# Substitutions in a minibinder against HypA

The target is the hydrogenase maturation factor HypA from Actinomycetes: MHELSLCRAIAGVVQPHAEGRRVDVVHVRVGALRQVVPESLEFCWSMVRDHVDMPTAQLDLELVPAEVHCAACGRRSEITSRWSVCCPHCRSGDVEVMCGDEFLVTSVDIT

The starting design is a 63-residue minibinder: QEPFIREATASAIIGGARITVVIRERPSGTLRVDLEVPTNLTPDEMAQLRRAIRRARREFRAQ

Predicted starting complex, target first:
Amino acid sequence: MHELSLCRAIAGVVQPHAEGRRVDVVHVRVGALRQVVPESLEFCWSMVRDHVDMPTAQLDLELVPAEVHCAACGRRSEITSRWSVCCPHCRSGDVEVMCGDEFLVTSVDIT
Amino acid sequence: QEPFIREATASAIIGGARITVVIRERPSGTLRVDLEVPTNLTPDEMAQLRRAIRRARREFRAQ
């Protein structure tokens, strides 16, 4: 399961900071092109955190829209699908993804 | 938001990018760890990250 794999990866990054302390919140930035369902990720996190000794850690998601720059017409536009990564104005496929493909652990709050 | 009273930093080049780990302490004793790390690191890259985290924690404890 895609979300379960992602949650295991998050735990792997976070777990070294847990050394005898309680992980309270894991802050994650997720780009729209990752096509993550927030509720599914949070459910998978509740399962993973029990296995990695972070049973009360909450996941705080920052969702980032996806944008492309079109080399043909010069516009920067929001896109909503990985399946049709093209300029919404001129339909050119000559685009560069400027943001929205992130999956990062940005910070962790520990008590 | 409580202001930070103590800070330690370590950086490493991981997968060709510089990743910086910052550990900050609030007056309450709680910590914020800033790192902005991707979740798709290779096992070798993850090992490099773990070493950077350990350096930052060691510096933090020494203060």
């Amino acid at each position: 399961m895609h979300e379960l794999s992602l949650c295991r990866a998050i735990a792997g990054v976070v777990q070294p900071h847990a050394e005898g302390r309680r992980v309270d919140v894991v802050h994650v930035r997720v780009g729209a092109l990752r096509q993550v369902v927030p509720e599914s990720l949070e459910f998978c996190w509740s399962m993973v955190r029990d296995h990695v000794d972070m049973p009360t850690a909450q996941l705080d998601l920052e969702l980032v829209p996806a944008e492309v720059h079109c080399a043909a017409c010069g516009r920067r536009s929001e896109i909503t699908s990985r399946w049709s990564v093209c300029c919404p104005h001129c339909r050119s496929g000559d685009v560069e993804v400027m943001c929205g493909d992130e999956f990062l652990v940005t910070s962790v709050d520990i008590t | 938001q409580e202001p930070f009273i103590r800070e330690a930093t370590a950086s490493a080049i991981i997968g060709g990018a510089r990743i910086t780990v910052v550990i900050r302490e609030r007056p309450s004793g709680t910590l914020r760890v800033d790192l902005e790390v991707p979740t798709n690191l290779t096992p070798d890259e993850m090992a490099q990250l773990r070493r950077a985290i350990r350096r930052a924690r060691r510096e933090f404890r020494a203060q």

The site on HypA combines a strand, from Phe103 to Thr111, with a helix that carries Val13, Pro16 and His17 and leads into a loop at Glu19. In the starting design, the binder's third strand pairs with the target strand through backbone hydrogen bonds, while its helix lies against the target helix. All structures and outcomes here are computed from models of the interface, not measured.

## V37I

V37I is predicted to be harmful. Binder Val37, in the third strand, touches target Val13 and forms a backbone hydrogen bond with target Val105. With isoleucine, the complex cannot be modelled reliably, which may mean there is little room for an extra methyl group.

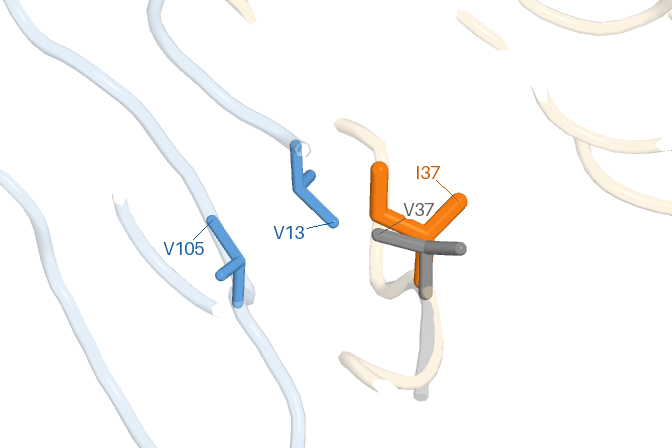
V37I beside target Val13 and Val105, with the old side chain in gray, the new one in orange and target residues in blue. Throughout, dashed lines are the polar contacts of just the one model drawn; some don't hold up in repeat predictions, and the text doesn't count them.

## E36A

E36A leaves predicted affinity about the same. Binder Glu36, in the third strand, forms a salt bridge with target Arg29 and rests against Thr106, whereas alanine only grazes the target strand. The salt bridge seems dispensable, but with nothing gained, Glu36 stays.

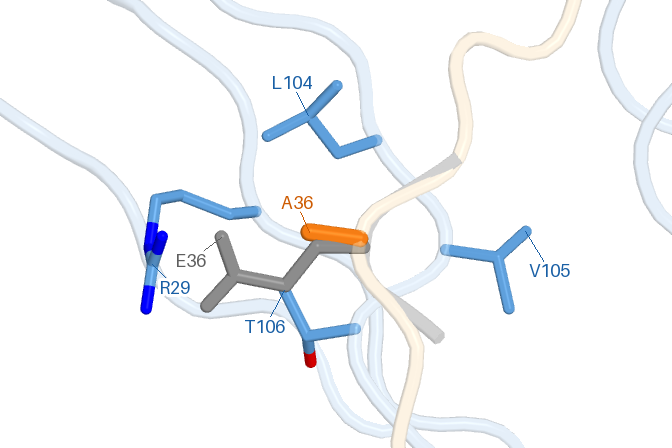
E36A with target Arg29, Leu104, Val105 and Thr106.

## R26E

R26E is expected to reduce affinity. Arg26 reaches from the binder's second strand to form a salt bridge with target Asp109. The variant has no dependable binding geometry, plausibly because glutamate turns that attraction into repulsion between negative charges.

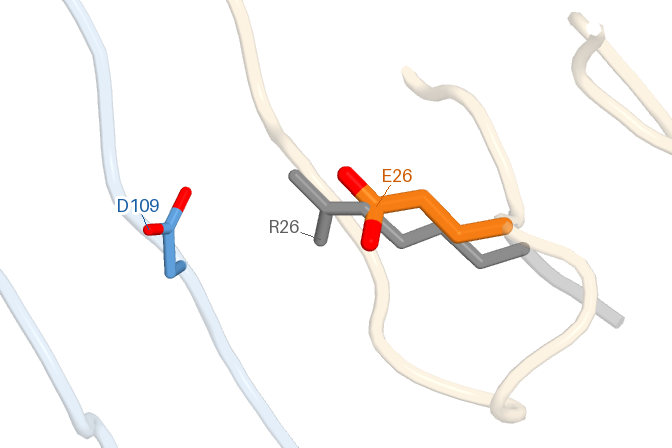
R26E with target Asp109.

## R32H

R32H is predicted to be harmless, without improving the design. Binder Arg32, in the third strand, lies against target Ser107 and forms a salt bridge with Asp109. Histidine keeps the Ser107 contact and hydrogen-bonds to Asp109, apparently an adequate replacement. Arg32 is retained.

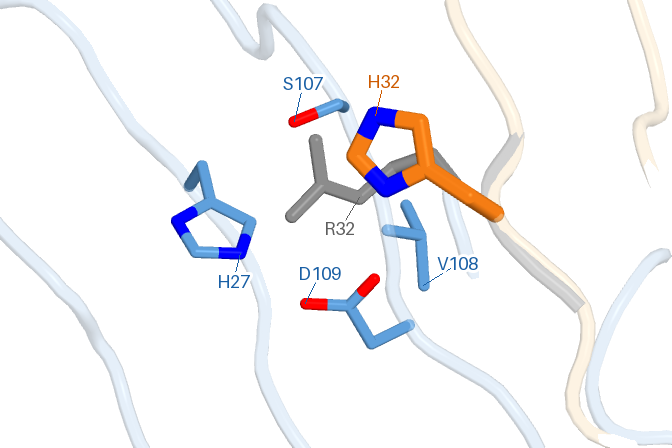
R32H with target His27, Ser107, Val108 and Asp109.

## R32F

R32F underperforms in silico, and the binder's placement becomes uncertain. Phenylalanine can offer target Asp109 neither a salt bridge nor a side-chain hydrogen bond. Since histidine's ring is tolerated, lost polarity is a likelier cause than ring shape alone.

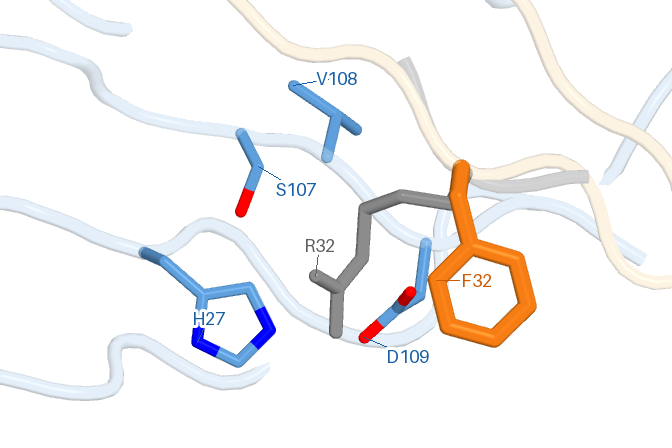
R32F laid onto the earlier design's pose, with target His27, Ser107, Val108 and Asp109.

## I53L

I53L makes little difference to predicted binding and is not kept. Ile53, on the binder helix, touches target Pro16 and His17, while leucine retains only His17. A similarly sized hydrophobic side chain appears sufficient here.

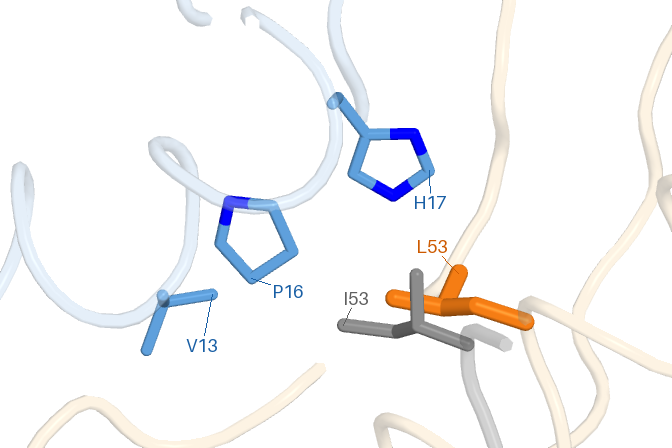
I53L with target Val13, Pro16 and His17.

## V33T, E36A and V37D

Together, V33T, E36A and V37D are predicted to be harmful. All lie in the binder's third strand, where Val33 meets target His17, Glu36 meets Arg29 and Val37 meets Val13. No trustworthy model of the complex emerges. E36A is neutral alone, and a charged aspartate beside hydrophobic Val13 is a reasonable suspect, but this variant does not isolate it.

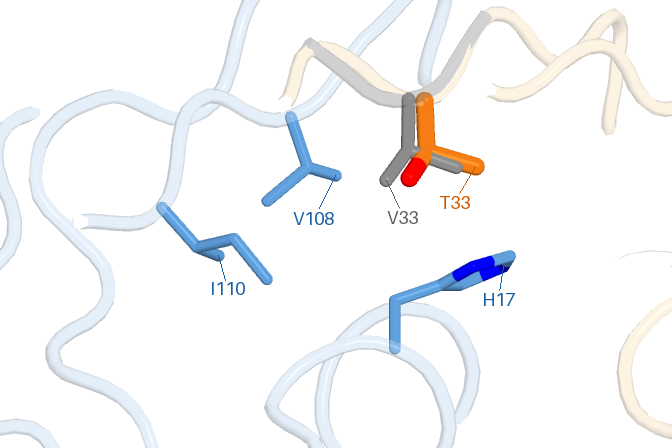
V33T, from the combined variant, with target His17, Val108 and Ile110.

## L49W

The L49W variant is predicted to bind more weakly. Leu49, on the binder helix, makes a hydrophobic contact with target Val13. With tryptophan, the arrangement of the chains is unresolved, perhaps because the indole is too bulky to fit between the helices.

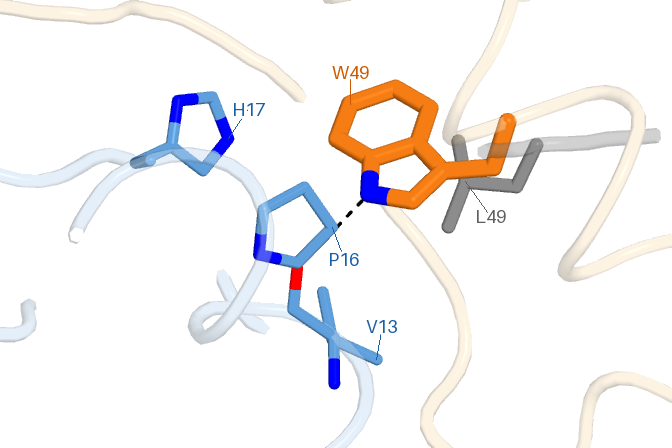
L49W with target Val13, Pro16 and His17.

## M46P

M46P is expected to reduce affinity. Binder Met46 covers target Gly12 and Val13, and the proline variant cannot be placed with confidence. Proline lacks both methionine's reach and a backbone amide hydrogen, so it may remove those contacts and distort the binder helix.

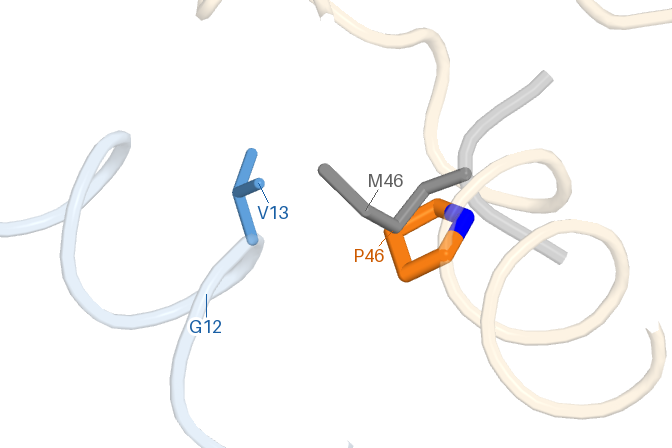
M46P with target Gly12 and Val13.

## V33T

On its own, V33T is predicted to be harmless. Threonine has valine's branched shape and preserves both the contact with target His17 and the backbone hydrogen bond with Val108. Binder Leu35 and Arg57 pick up contacts with target Val105 and His17, respectively, to no net benefit, so Val33 stays.

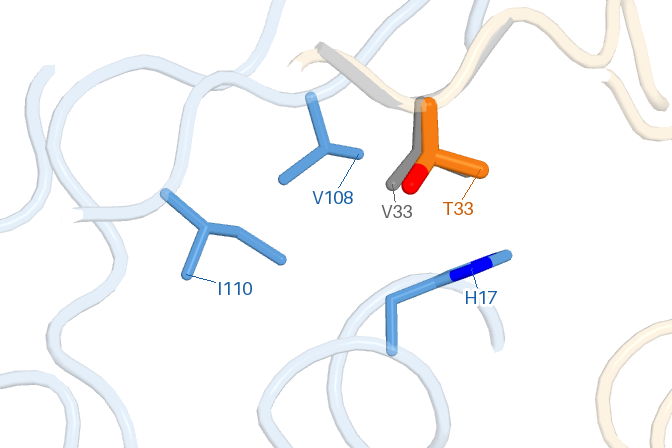
V33T with target His17, Val108 and Ile110.

## V21T, T30Y and R57K

The combination of V21T, T30Y and R57K underperforms in silico. Beforehand, binder Val21 in the second strand just brushes target His17, and Thr30 in the third touches target Thr111. Arg57, on the binder helix, hydrogen-bonds to the His17 backbone and forms a salt bridge with target Glu19. The variant's model is too uncertain to interpret, and no single substitution can be blamed.

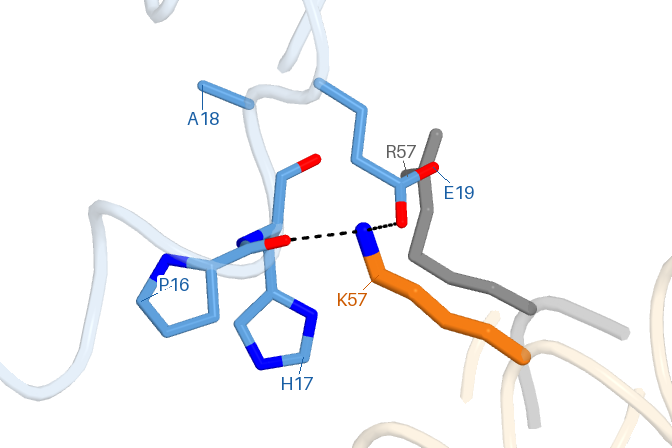
R57K, from the combined variant, with target Pro16, His17, Ala18 and Glu19.

## R57Y

R57Y is expected to enhance affinity greatly. Binder Arg57 bonds to the backbone of target His17 and pairs with Glu19, whereas tyrosine lies against His17 and hydrogen-bonds to it. Binder Arg54 now supplies a salt bridge to Glu19. The gain may come from covering the histidine with an aromatic ring while the nearby charge stays paired. This variant replaces the start as the best design so far.

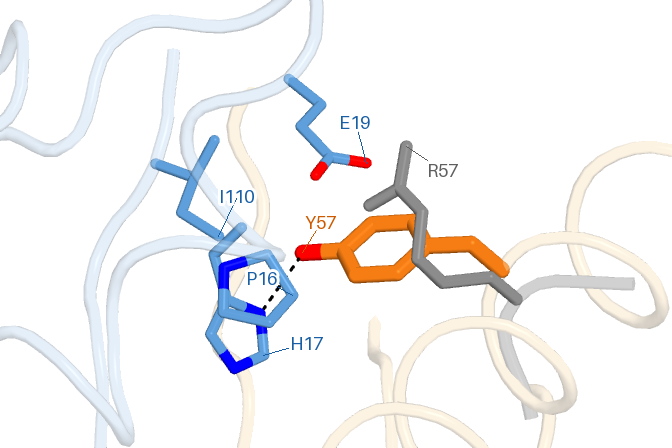
R57Y with target Pro16, His17, Glu19 and Ile110.

## T39I

Added to the R57Y design, T39I has no clear effect on predicted affinity. Thr39, in a binder loop, touches target Phe103. Isoleucine also reaches target Ala9 and Ile10 and makes a backbone hydrogen bond with Phe103. Losses along the binder helix may offset this: Leu49 leaves target Val13, Arg50 loses its hydrogen bond to target Gly12, and Arg54 its salt bridge to target Glu19. The variant is set aside.

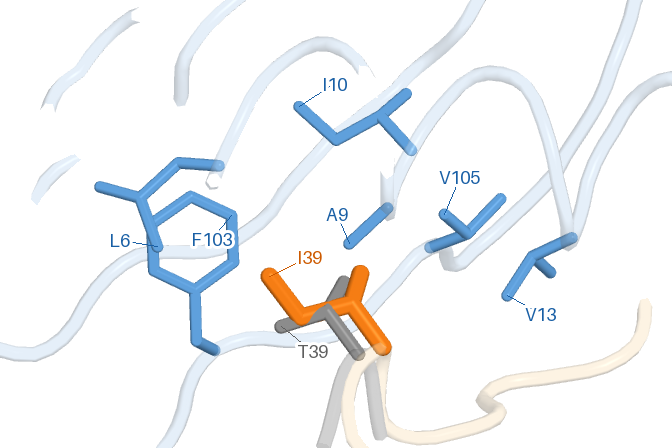
T39I with target Leu6, Ala9, Ile10 and Phe103.

## T30S, L35V and T39I

The variant with T30S, L35V and T39I outperforms the best design so far in silico. Binder Ser30, like the threonine it replaces, scarcely meets the target. Binder Val35 keeps the backbone hydrogen bond with target Thr106 but touches His17 where leucine touched Ser107. Binder Ile39 again reaches target Ala9, Ile10 and Phe103.

Elsewhere, binder Tyr57 gains a hydrogen bond to the target His17 backbone and a contact with Glu19, which also forms a salt bridge with binder Arg61. Binder Val37 and Leu49 lose contact with target Val13, and Met46 with target Gly12. T39I alone is neutral, so the benefit seems to need at least one of its companions. All three are carried forward.

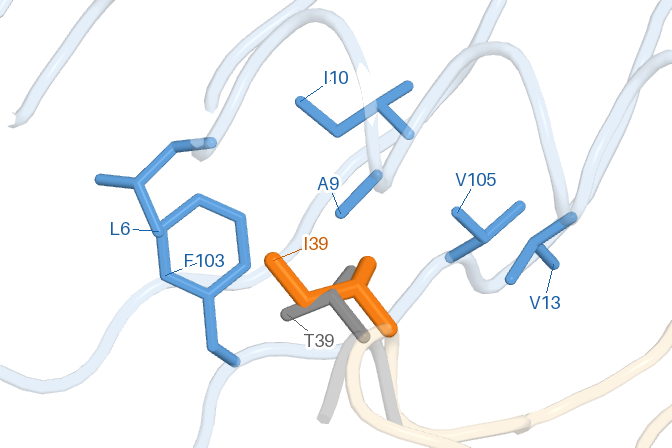
T39I, from the combined variant, with target Leu6, Ala9, Ile10 and Phe103.

## D34Q

With D34Q, the design is predicted to bind more tightly. Asp34, in the binder's third strand, only skims target Thr106 and Ser107, while glutamine settles against Ser107. Its longer reach, the removal of a charge, or both may be responsible. Gln34 joins the best design so far.

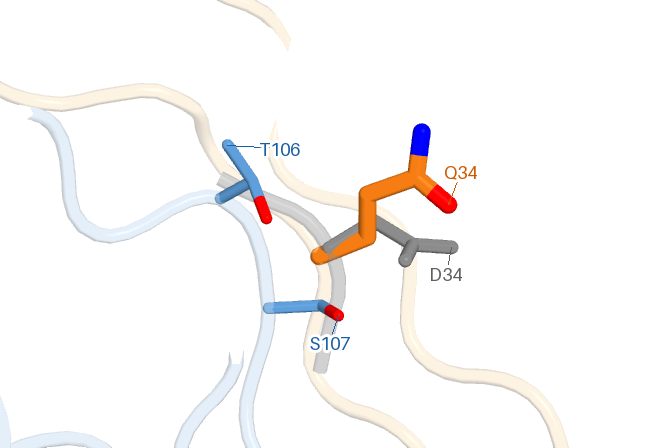
D34Q with target Thr106 and Ser107.

## E36W

E36W is predicted to be harmful. Tryptophan gives up the salt bridge with target Arg29 but spreads across Arg29, Leu104 and Thr106, with backbone hydrogen bonds to Val105 and Thr106. Binder Val35 also gains a contact with target Val105. These contacts do not explain the decline, particularly as alanine loses the same salt bridge harmlessly in the starting design.

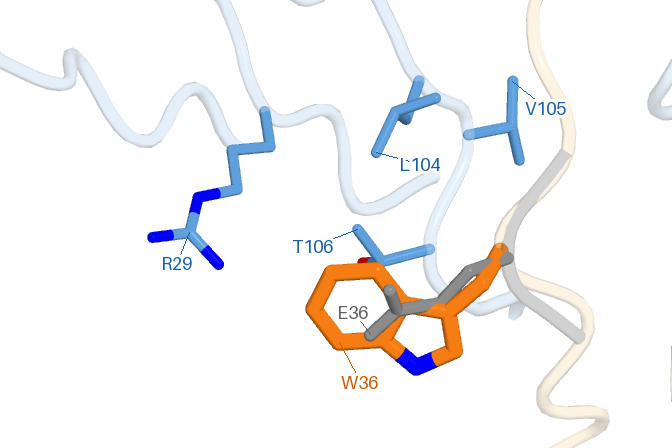
E36W with target Arg29, Leu104, Val105 and Thr106.

## L41W

Predicted affinity is essentially unchanged by L41W. Leu41, in a binder loop, is only marginally in reach of target Val13, and tryptophan finds no consistent partner, although binder Val37 regains its Val13 contact. The position appears peripheral, and Leu41 stays.

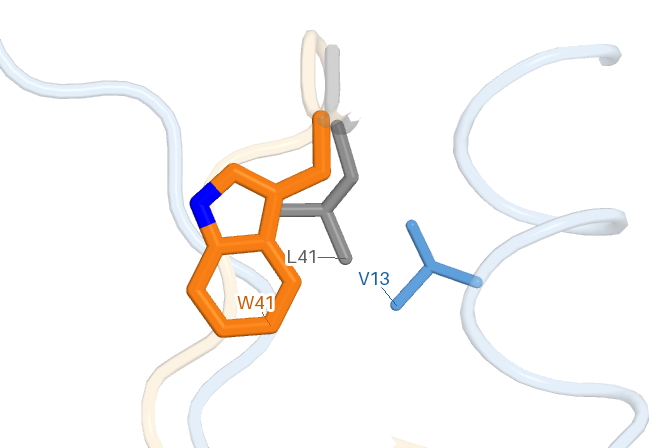
L41W with target Val13.

## E36A in the updated design

E36A, now made in the design carrying Gln34, is predicted to be harmless. Alanine still touches target Thr106 but loses the salt bridge with Arg29, again suggesting that this charge pair contributes little. The substitution is not adopted.

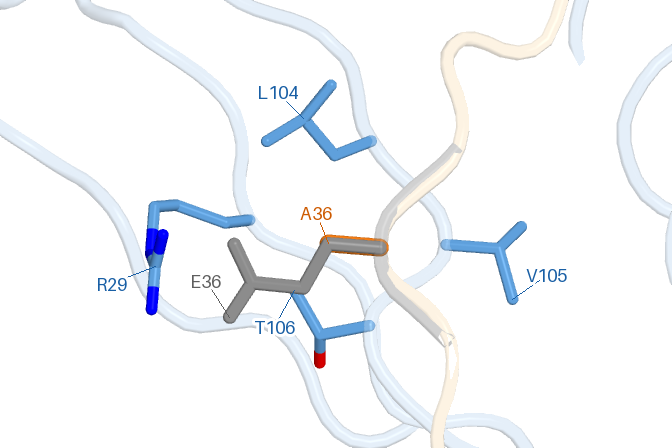
E36A with target Arg29, Leu104, Val105 and Thr106.

## R61N

R61N performs about as well in silico as the best design so far. Arg61, near the end of the binder helix, forms a salt bridge with target Glu19, while the shorter, neutral asparagine makes no lasting contact. That pairing seems optional, though Arg61 is kept.

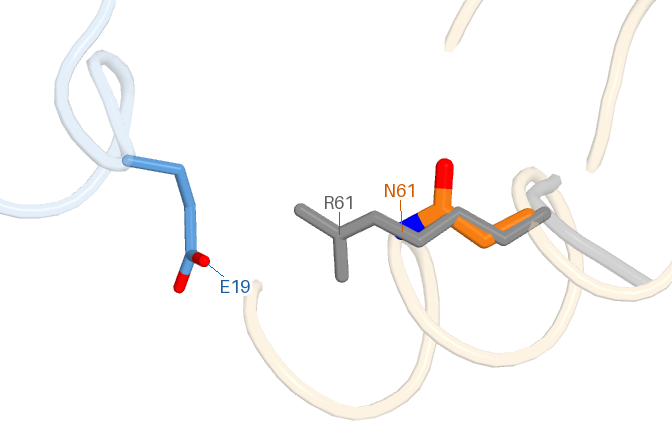
R61N with target Glu19.

## The final design

The best design overall carries T30S, D34Q, L35V, T39I and R57Y: QEPFIREATASAIIGGARITVVIRERPSGSLRVQVEVPINLTPDEMAQLRRAIRRAYREFRAQ

It is predicted to bind far more tightly than the start, and its interface is modelled with confidence.

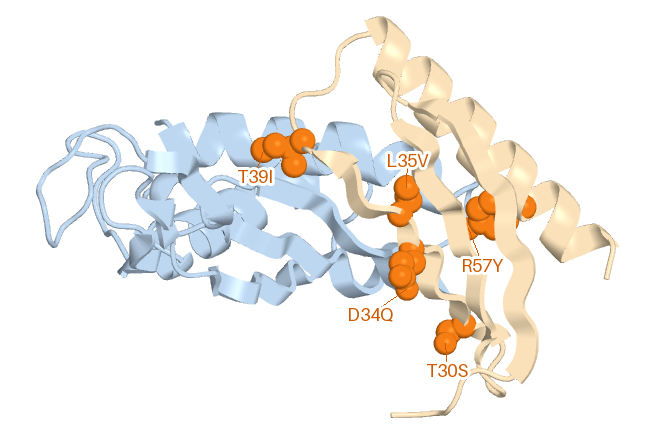
The whole final complex, with HypA in pale blue, the binder in pale orange and the side chains that differ from the start as orange spheres.

## What HypA wants from a binder

The predictions favor a binder strand that pairs with the target from Phe103 to Ile110, using the backbones of binder residues 31, 33, 35, 37 and 39. Target Asp109 is best met by positive or hydrogen-bonding partners: arginine at binder position 26, and arginine or histidine at 32. Glutamine is preferred over aspartate at 34, next to target Ser107.

Against the target helix, tyrosine at binder position 57, beside target His17, gives the largest predicted gain. The models also favor valine or threonine at 33, valine at 37, methionine at 46, leucine at 49, and isoleucine or leucine at 53. Binder Ser30, Val35 and Ile39 are supported only as a set. The salt bridges from binder Glu36 and Arg61 each appear expendable.

The predictions argue against a negative charge at binder position 26, a nonpolar ring at 32, proline at 46, tryptophan at 36 or 49, and even the small enlargement to isoleucine at 37. Added contact alone does not ensure better predicted binding, and side chains that match the local space and polarity seem the safer choice.